# A nanobody against a crAss001_48 related protein from Levilactobacillus namurensis

Target sequence: MIDDIETVYWDLRKEREDVYTKRNDLVTFLMNHGDEVSPDQQSYMHQQASAMNAYVNALTGRIEDLENQL

Starting nanobody (VHH): QVQLVESGGGLVQPGGSLRLSCVDSRSISGVRVVNWYRQAPGKERELVAALFKSGKALYADSVKGRFTISRDNAKNTVYLQMRDLKPEDTAVYYCNLNSGGGYGDSPWGQGTQVTVSS

Predicted structure:
């Protein structure tokens, strides 16, 4: 890591909040307006939401690891 | 039981000041990072400030220069001093304490409402 540990921790928490928000917006769109897009778009949007869940989980792990180093 | 309690919110006019408090029944001397978040109605939770055990503080760009985070270990209390308050600062404010150990953030308290309106 190039930045100090506190700055990395701060950045990861901000990124996690941002991605979590975008994931929720995507899921909400699919629930309320999913039938307004093509079946392929629906399929890839669900795949996108799954990938965002995995990303949030990885960020959570990195945050917890950094907390142990603070 | 362990309980976080936020307080110090209220109704203020633009340009006003408030000092929020976060009290924990446990000693906070072992806390590695204190975070303050806020959530406005219909919006997502936003990280506002962090105070690290090292003494370093970081702030969101939207509040930098106006908010100051601090702690008083003897009183088991963390503070968020807010100055030059603006309508966009209206939100419920939450503190979050993290001691490490790999189990995520402390449970959220009820928060304290800050309302900035003319």
């Amino acid at each position: 890591m190039i930045d100090d540990i506190e700055t990395v921790y701060w950045d990861l928490r901000k990124e996690r909040e941002d991605v979590y928000t975008k994931r929720n917006d995507l899921v909400t769109f699919l629930m309320n307006h999913g039938d307004e897009v093509s079946p392929d778009q629906q399929s890839y949007m669900h795949q996108q939401a799954s990938a965002m869940n995995a990303y949030v989980n990885a960020l959570t792990g990195r945050i917890e690891d950094l907390e142990n180093q603070l | 039981q362990v309980q976080l309690v936020e307080s110090g919110g209220g109704l203020v006019q633009p340009g006003g000041s408030l000092r929020l408090s976060c009290v924990d029944s446990r000693s906070i001397s072992g806390v590695r990072v204190v975070n303050w978040y806020r959530q406005a109605p219909g919006k997502e939770r936003e990280l506002v400030a962090a105070l690290f055990k090292s003494g370093k503080a970081l702030y969101a760009d939207s509040v930098k220069g106006r908010f100051t985070i601090s702690r008083d270990n003897a009183k088991n209390t963390v503070y968020l001093q807010m100055r030059d308050l603006k309508p966009e600062d209206t939100a419920v404010y939450y503190c979050n304490l993290n001691s490490g150990g790999g189990y995520g953030d402390s449970p959220w308290g009820q928060g304290t409402q800050v309302t900035v309106s003319s």

The site on this Levilactobacillus namurensis protein is largely helical. It has an aromatic patch at Y9 and W10, an acidic edge at D4 and E6, a charged stretch from R13 to E17, and the chain's end, from E67 to L70. The starting binder lays CDR2 over the aromatic patch and acidic edge, CDR1 against the chain's end, and framework residues and CDR3 along the charged stretch.

Numbering is sequential along each chain, with no antibody scheme, and all substitutions are in the binder. Each effect reported here rests on a score for a predicted interface, so structures and outcomes alike are computed, not measured.

## CDR3 and the neighbouring loops

Y103P, in CDR3, leaves predicted affinity about the same. The tyrosine only grazes target E64, whereas proline rests against target R16 and Y20. Binder S99 gains a backbone hydrogen bond, but G101 loses one and D105 loses its salt bridges. Gains and losses may cancel, and the starting design is kept.

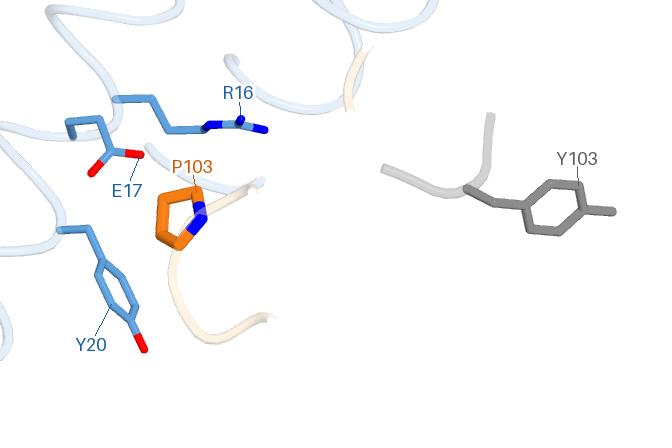
Y103P near target R16, E17 and Y20, with the old binder laid onto the new pose; old side chains are gray, new ones orange and target residues blue. Each close-up shows one of several predicted models, with close polar atoms joined by dashes; only those that persist from model to model count as bonds in the text.

The design with V33D in CDR1 and G100N and G102D in CDR3 scores below the start. No reliable pose emerges, so only the old contacts offer clues. Both glycines are marginal to the interface, but binder V33 lies against target Y9 and L70, nonpolar company that would plausibly suit aspartate poorly.

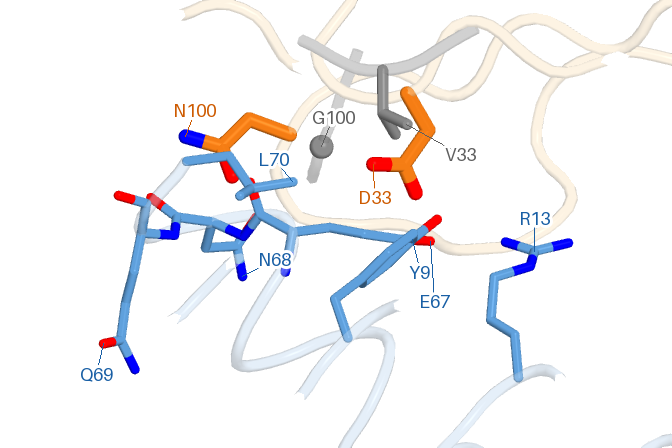
V33D and G100N laid onto the earlier pose, near target Y9, R13, E67 and L70.

Together, N35Y, S54G and G101S, one in each CDR, are predicted to impair binding, and the binder cannot be placed with confidence. Glycine removes the hydroxyl that binder S54 offers target E6, tyrosine adds bulk near target Y9 and R13, and serine may restrict a backbone that bonds to target N68. Any of these could contribute.

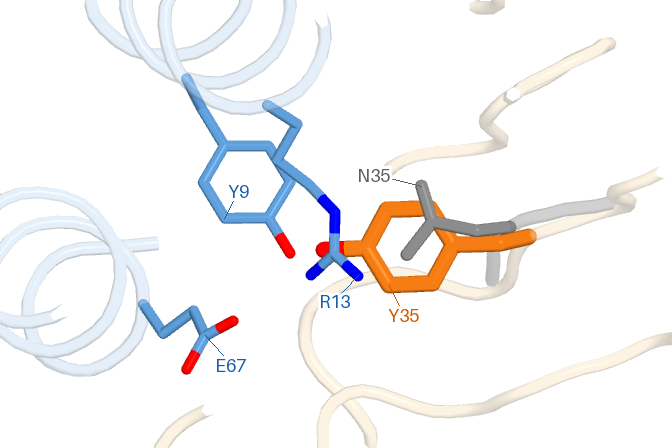
N35Y laid onto the earlier pose, near target Y9, R13 and E67.

With V33D, Y103P and D105K, the modelled interface deteriorates, again without a dependable pose. Y103P is tolerated alone, which casts suspicion on its companions. Besides the loss of valine's packing, lysine puts a positive charge where binder D105 pairs with target R13 and R16.

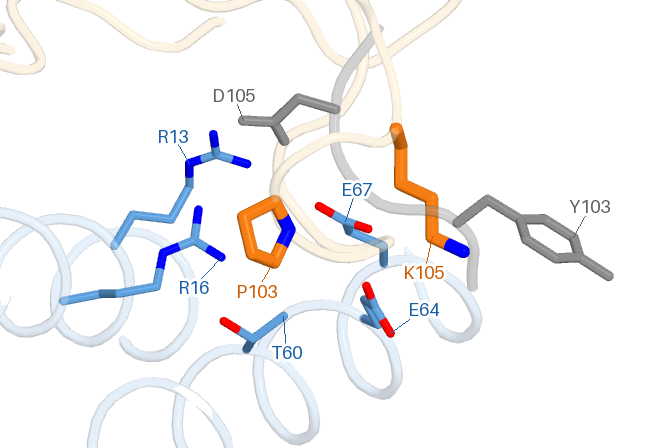
Y103P and D105K laid onto the earlier pose, near target R13, R16, E64 and E67.

## CDR1 and the target's C-terminus

R32T makes no appreciable difference to the score. Binder R32 hydrogen-bonds to the backbone of target E67 and N68 and leans on N68 and L70. The shorter threonine only packs against E67 and L70, suggesting that those hydrogen bonds are dispensable in this pose.

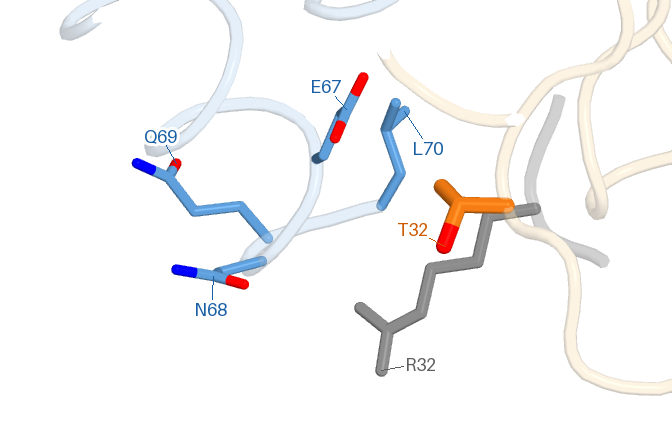
R32T beside target E67, N68, Q69 and L70.

Combining R32M and N35D in CDR1 with N96D in CDR3 also leaves predicted affinity level. Methionine hardly reaches the target and D96 makes no lasting contact, but D35 turns a glancing approach to target R13 into a salt bridge. The pose shifts, and binder V33 trades target Y9 and L70 for E67. The contacts are rearranged without net benefit, so the start remains the best design so far.

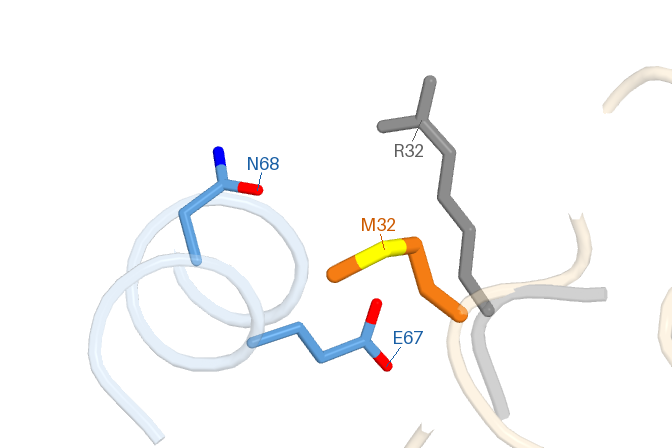
R32M near target E67 and N68, with the old binder laid onto the new pose.

## CDR2, CDR3 and the aromatic patch

A design carrying A50K in CDR2 with N96Y and G100D in CDR3 is inferior by the score, and its placement is uncertain. The small binder A50 sits against target W10, where a long, charged lysine may not fit. The other two positions make little contact beforehand, although their substitutions cannot be cleared of blame.

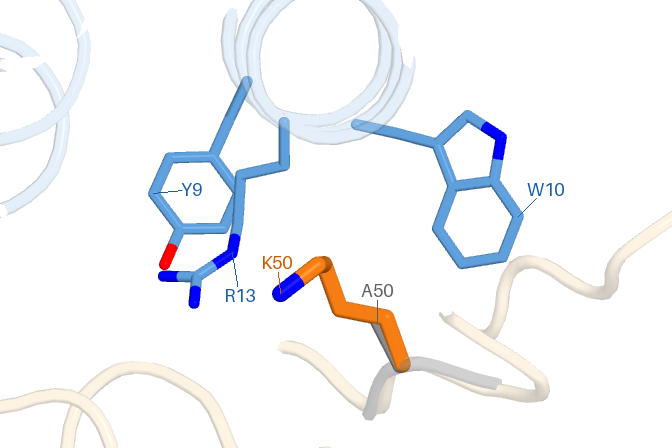
A50K laid onto the earlier pose, near target Y9, W10 and R13.

Y59F, in CDR2, scores level with the start. Either ring merely brushes target W10, so the hydroxyl appears to matter little. Elsewhere, binder D105 loses its salt bridge to target R16 at no evident cost.

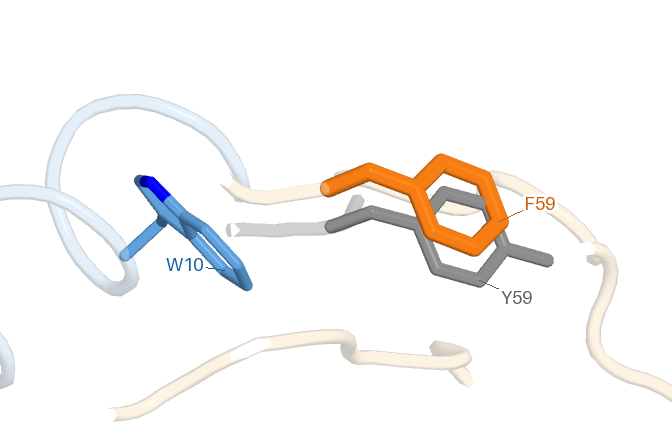
Y59F beside target W10.

After G100A, the modelled interface is essentially as good as before. Glycine skims target E67 and N68, and alanine skims E64. This part of CDR3 seems to tolerate both the added methyl group and the loss of the backbone bond from binder G101 to target N68.

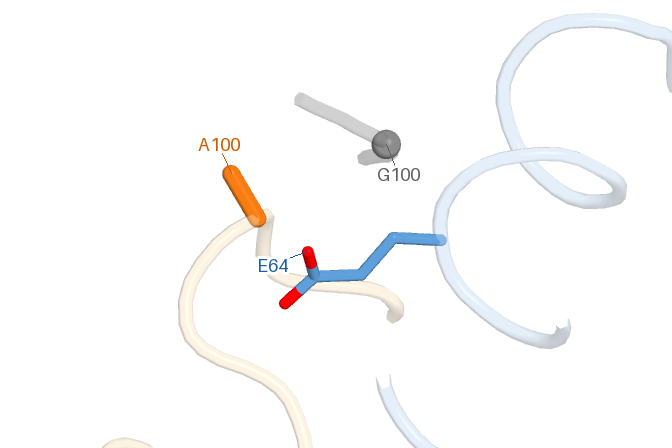
G100A near target E64, with the old binder laid onto the new pose.

For N35R, F52A and G101H together, predicted affinity is lower and no convincing pose forms. Binder F52 in CDR2 spans target E6, Y9 and L70, a surface alanine cannot cover. Arginine at 35 could also repel target R13, and histidine could distort CDR3, so the cause remains unassigned.

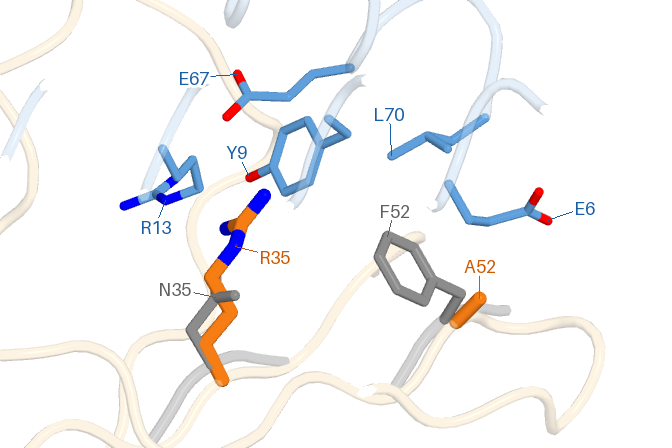
F52A and N35R laid onto the earlier pose, near target E6, Y9, R13, E67 and L70.

## The charged rim and the middle of CDR3

R32S, K56R and D105G jointly leave the score about where it was. Serine keeps a bond to the backbone of target E67 and packs against L70. In CDR2, arginine preserves the lysine's contacts with target D4, E6 and T7 and adds a salt bridge to E6. Glycine gives up the bridges to target R13 and R16, while binder S99 and Y103 find new contacts nearby, perhaps in compensation.

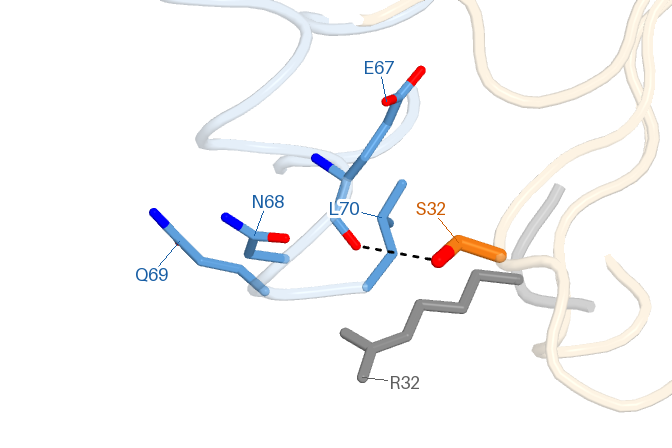
R32S beside target E67, N68, Q69 and L70.

Y103S is predicted neither to improve nor to impair binding. A faint contact with target E64 gives way to no steady contact, and binder D105 loses its bridge to target R16. Like the proline result, this suggests that the starting pose makes little use of the ring.

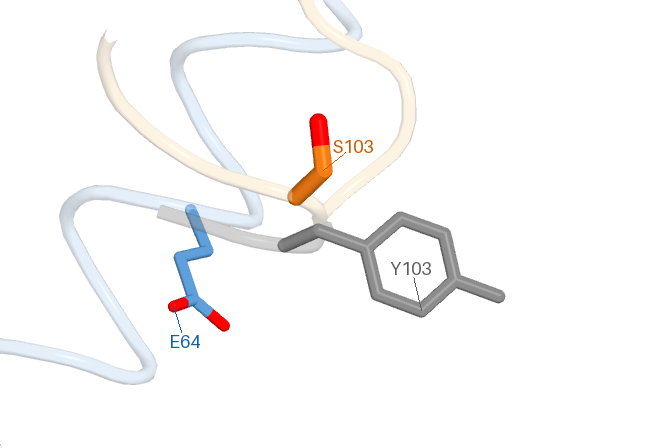
Y103S near target E64.

The combination of R32V, G102P and D105G is likewise neutral by the score. Valine only grazes target E67 and L70, proline grazes Y20, and glycine has no steady partner. The salt bridges of binder D105 again seem expendable, possibly because that aspartate also lies close to the like charge of target E67.

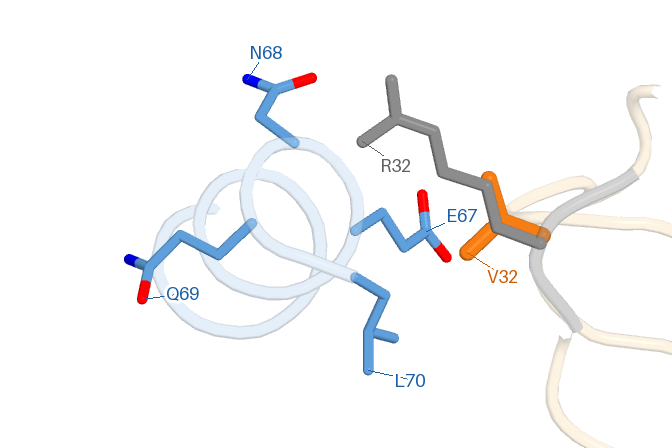
R32V beside target E67, N68, Q69 and L70.

With G100Y, predicted affinity holds steady. The large ring finds no lasting partner, and binder G101 loses its bond to target N68, as it does with alanine. Added bulk apparently does little when it misses the target. The start is still the best design so far.

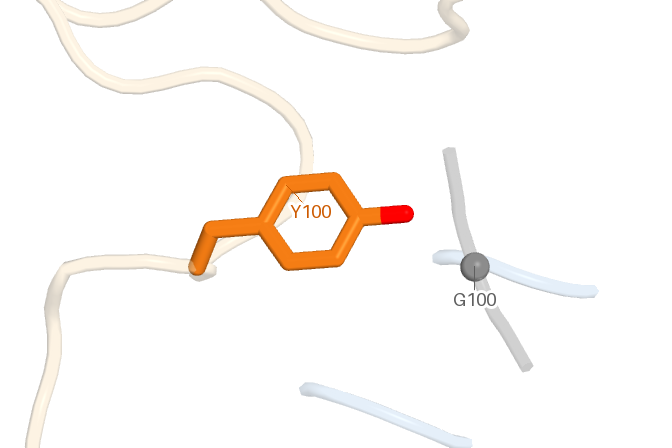
G100Y, with the old binder laid onto the new pose and no target residue close enough to draw.

## CDR3, CDR1 and the framework face

With R32S, N98L and G102P, the modelled interface improves greatly, and this becomes the best design so far. The new side chains themselves touch little. Serine keeps only packing on target L70, leucine gives up the asparagine's hydrogen bond and packing with target E67 and just brushes R13, and proline has no steady contact.

The pose shifts, however. Binder N35 now hydrogen-bonds to target R13, framework L47 packs against that arginine, and framework E44 bonds to target N24. Among the losses is the salt bridge from binder R45 to target E17. A reshaped CDR3 may let the whole face settle differently. R32S and G102P each appeared in a neutral design, which makes N98L an attractive explanation, but it is never tested alone.

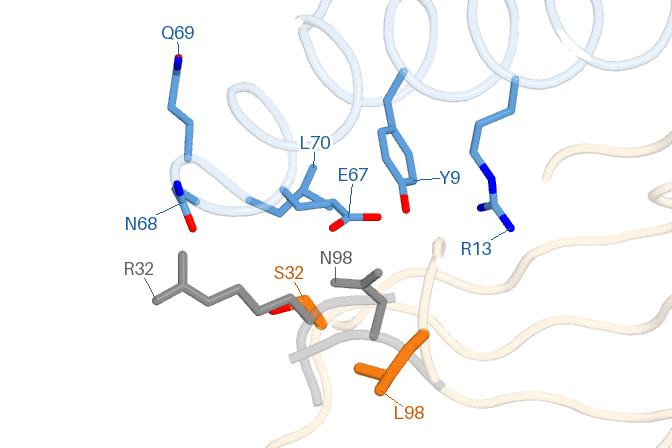
R32S and N98L near target Y9, R13, E67, N68 and L70.

Y103N, made on this new background, scores far below it and yields no trustworthy pose. In the parent, binder Y103 packs against target E17 and Y20 and hydrogen-bonds to the backbone of E17. Asparagine lacks the ring's reach and surface. The earlier tolerance of proline and serine suggests that the tyrosine's value depends on the pose. It is retained.

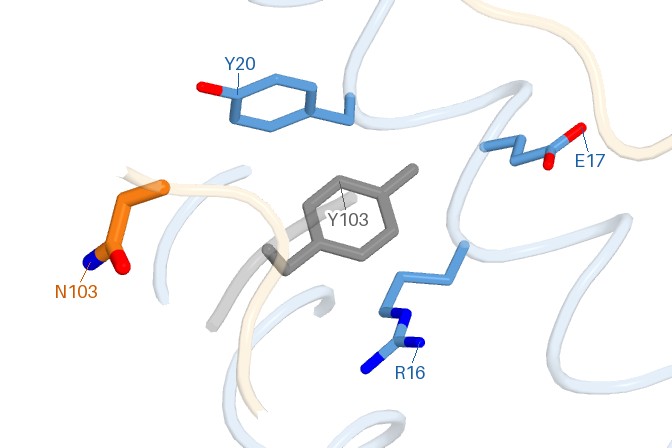
Y103N laid onto the earlier pose, near target R16, E17 and Y20.

S32R, which restores the original CDR1 residue, is predicted to improve binding and is carried forward. Arginine keeps the serine's packing on target L70 and adds a hydrogen bond to the backbone of target E67, while binder L98 now packs against E67. These gains apparently outweigh the lost hydrogen bonds from binder Y37 and S99 and the lost packing of Y103 on target Y20. The preceding large improvement therefore does not require serine.

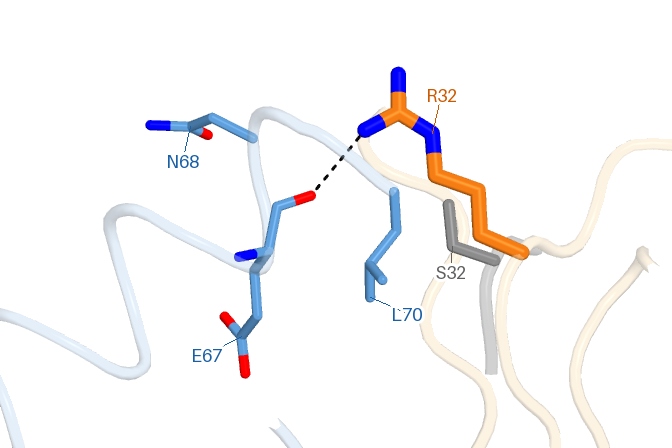
S32R beside target E67, N68 and L70.

## What the target asks of a binder

The best design overall differs from the start only by N98L and G102P. It scores far above the start, and its predicted interface is moderately confident.

Final sequence: QVQLVESGGGLVQPGGSLRLSCVDSRSISGVRVVNWYRQAPGKERELVAALFKSGKALYADSVKGRFTISRDNAKNTVYLQMRDLKPEDTAVYYCNLLSGGPYGDSPWGQGTQVTVSS

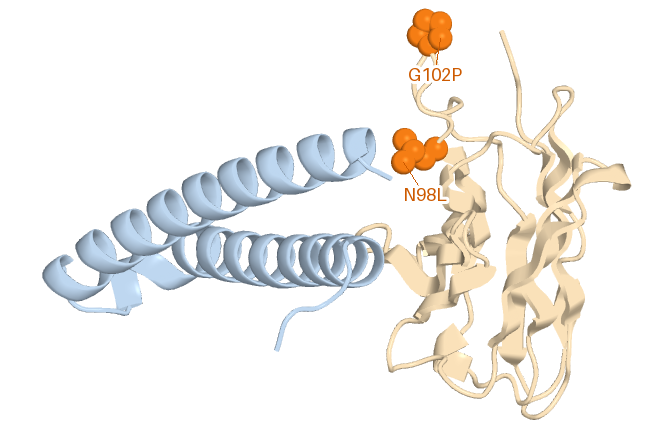
The final complex, with the target pale blue, the binder pale orange and side chains that differ from the start as orange spheres.

The predictions favor nonpolar cover for the aromatic patch: binder V33 and F52 on target Y9, and L47, a small A50 and L58 on target W10. Polar groups surround this core, with the hydroxyl of binder S54 at target E6, a positive side chain at 56 for target D4, binder N35 at target R13, and binder E44 at target N24. Most of these roles are inferred from contacts, without individual tests.

In CDR3, the predictions favor leucine at 98 together with proline at 102. On that background, a long arginine at 32 is preferred to serine at the target's C-terminus. Tyrosine at 103 is preferred to asparagine in the shifted pose, although it is not among the final model's main contacts.

The predictions caution against charge at binder positions 33 and 50, large residues at 35 and removal of the F52 ring, though all were tried only in combinations. Extra salt bridges and added bulk at position 100 bring no predicted gain in the designs tested, and a position that tolerates change in one pose may not do so in another.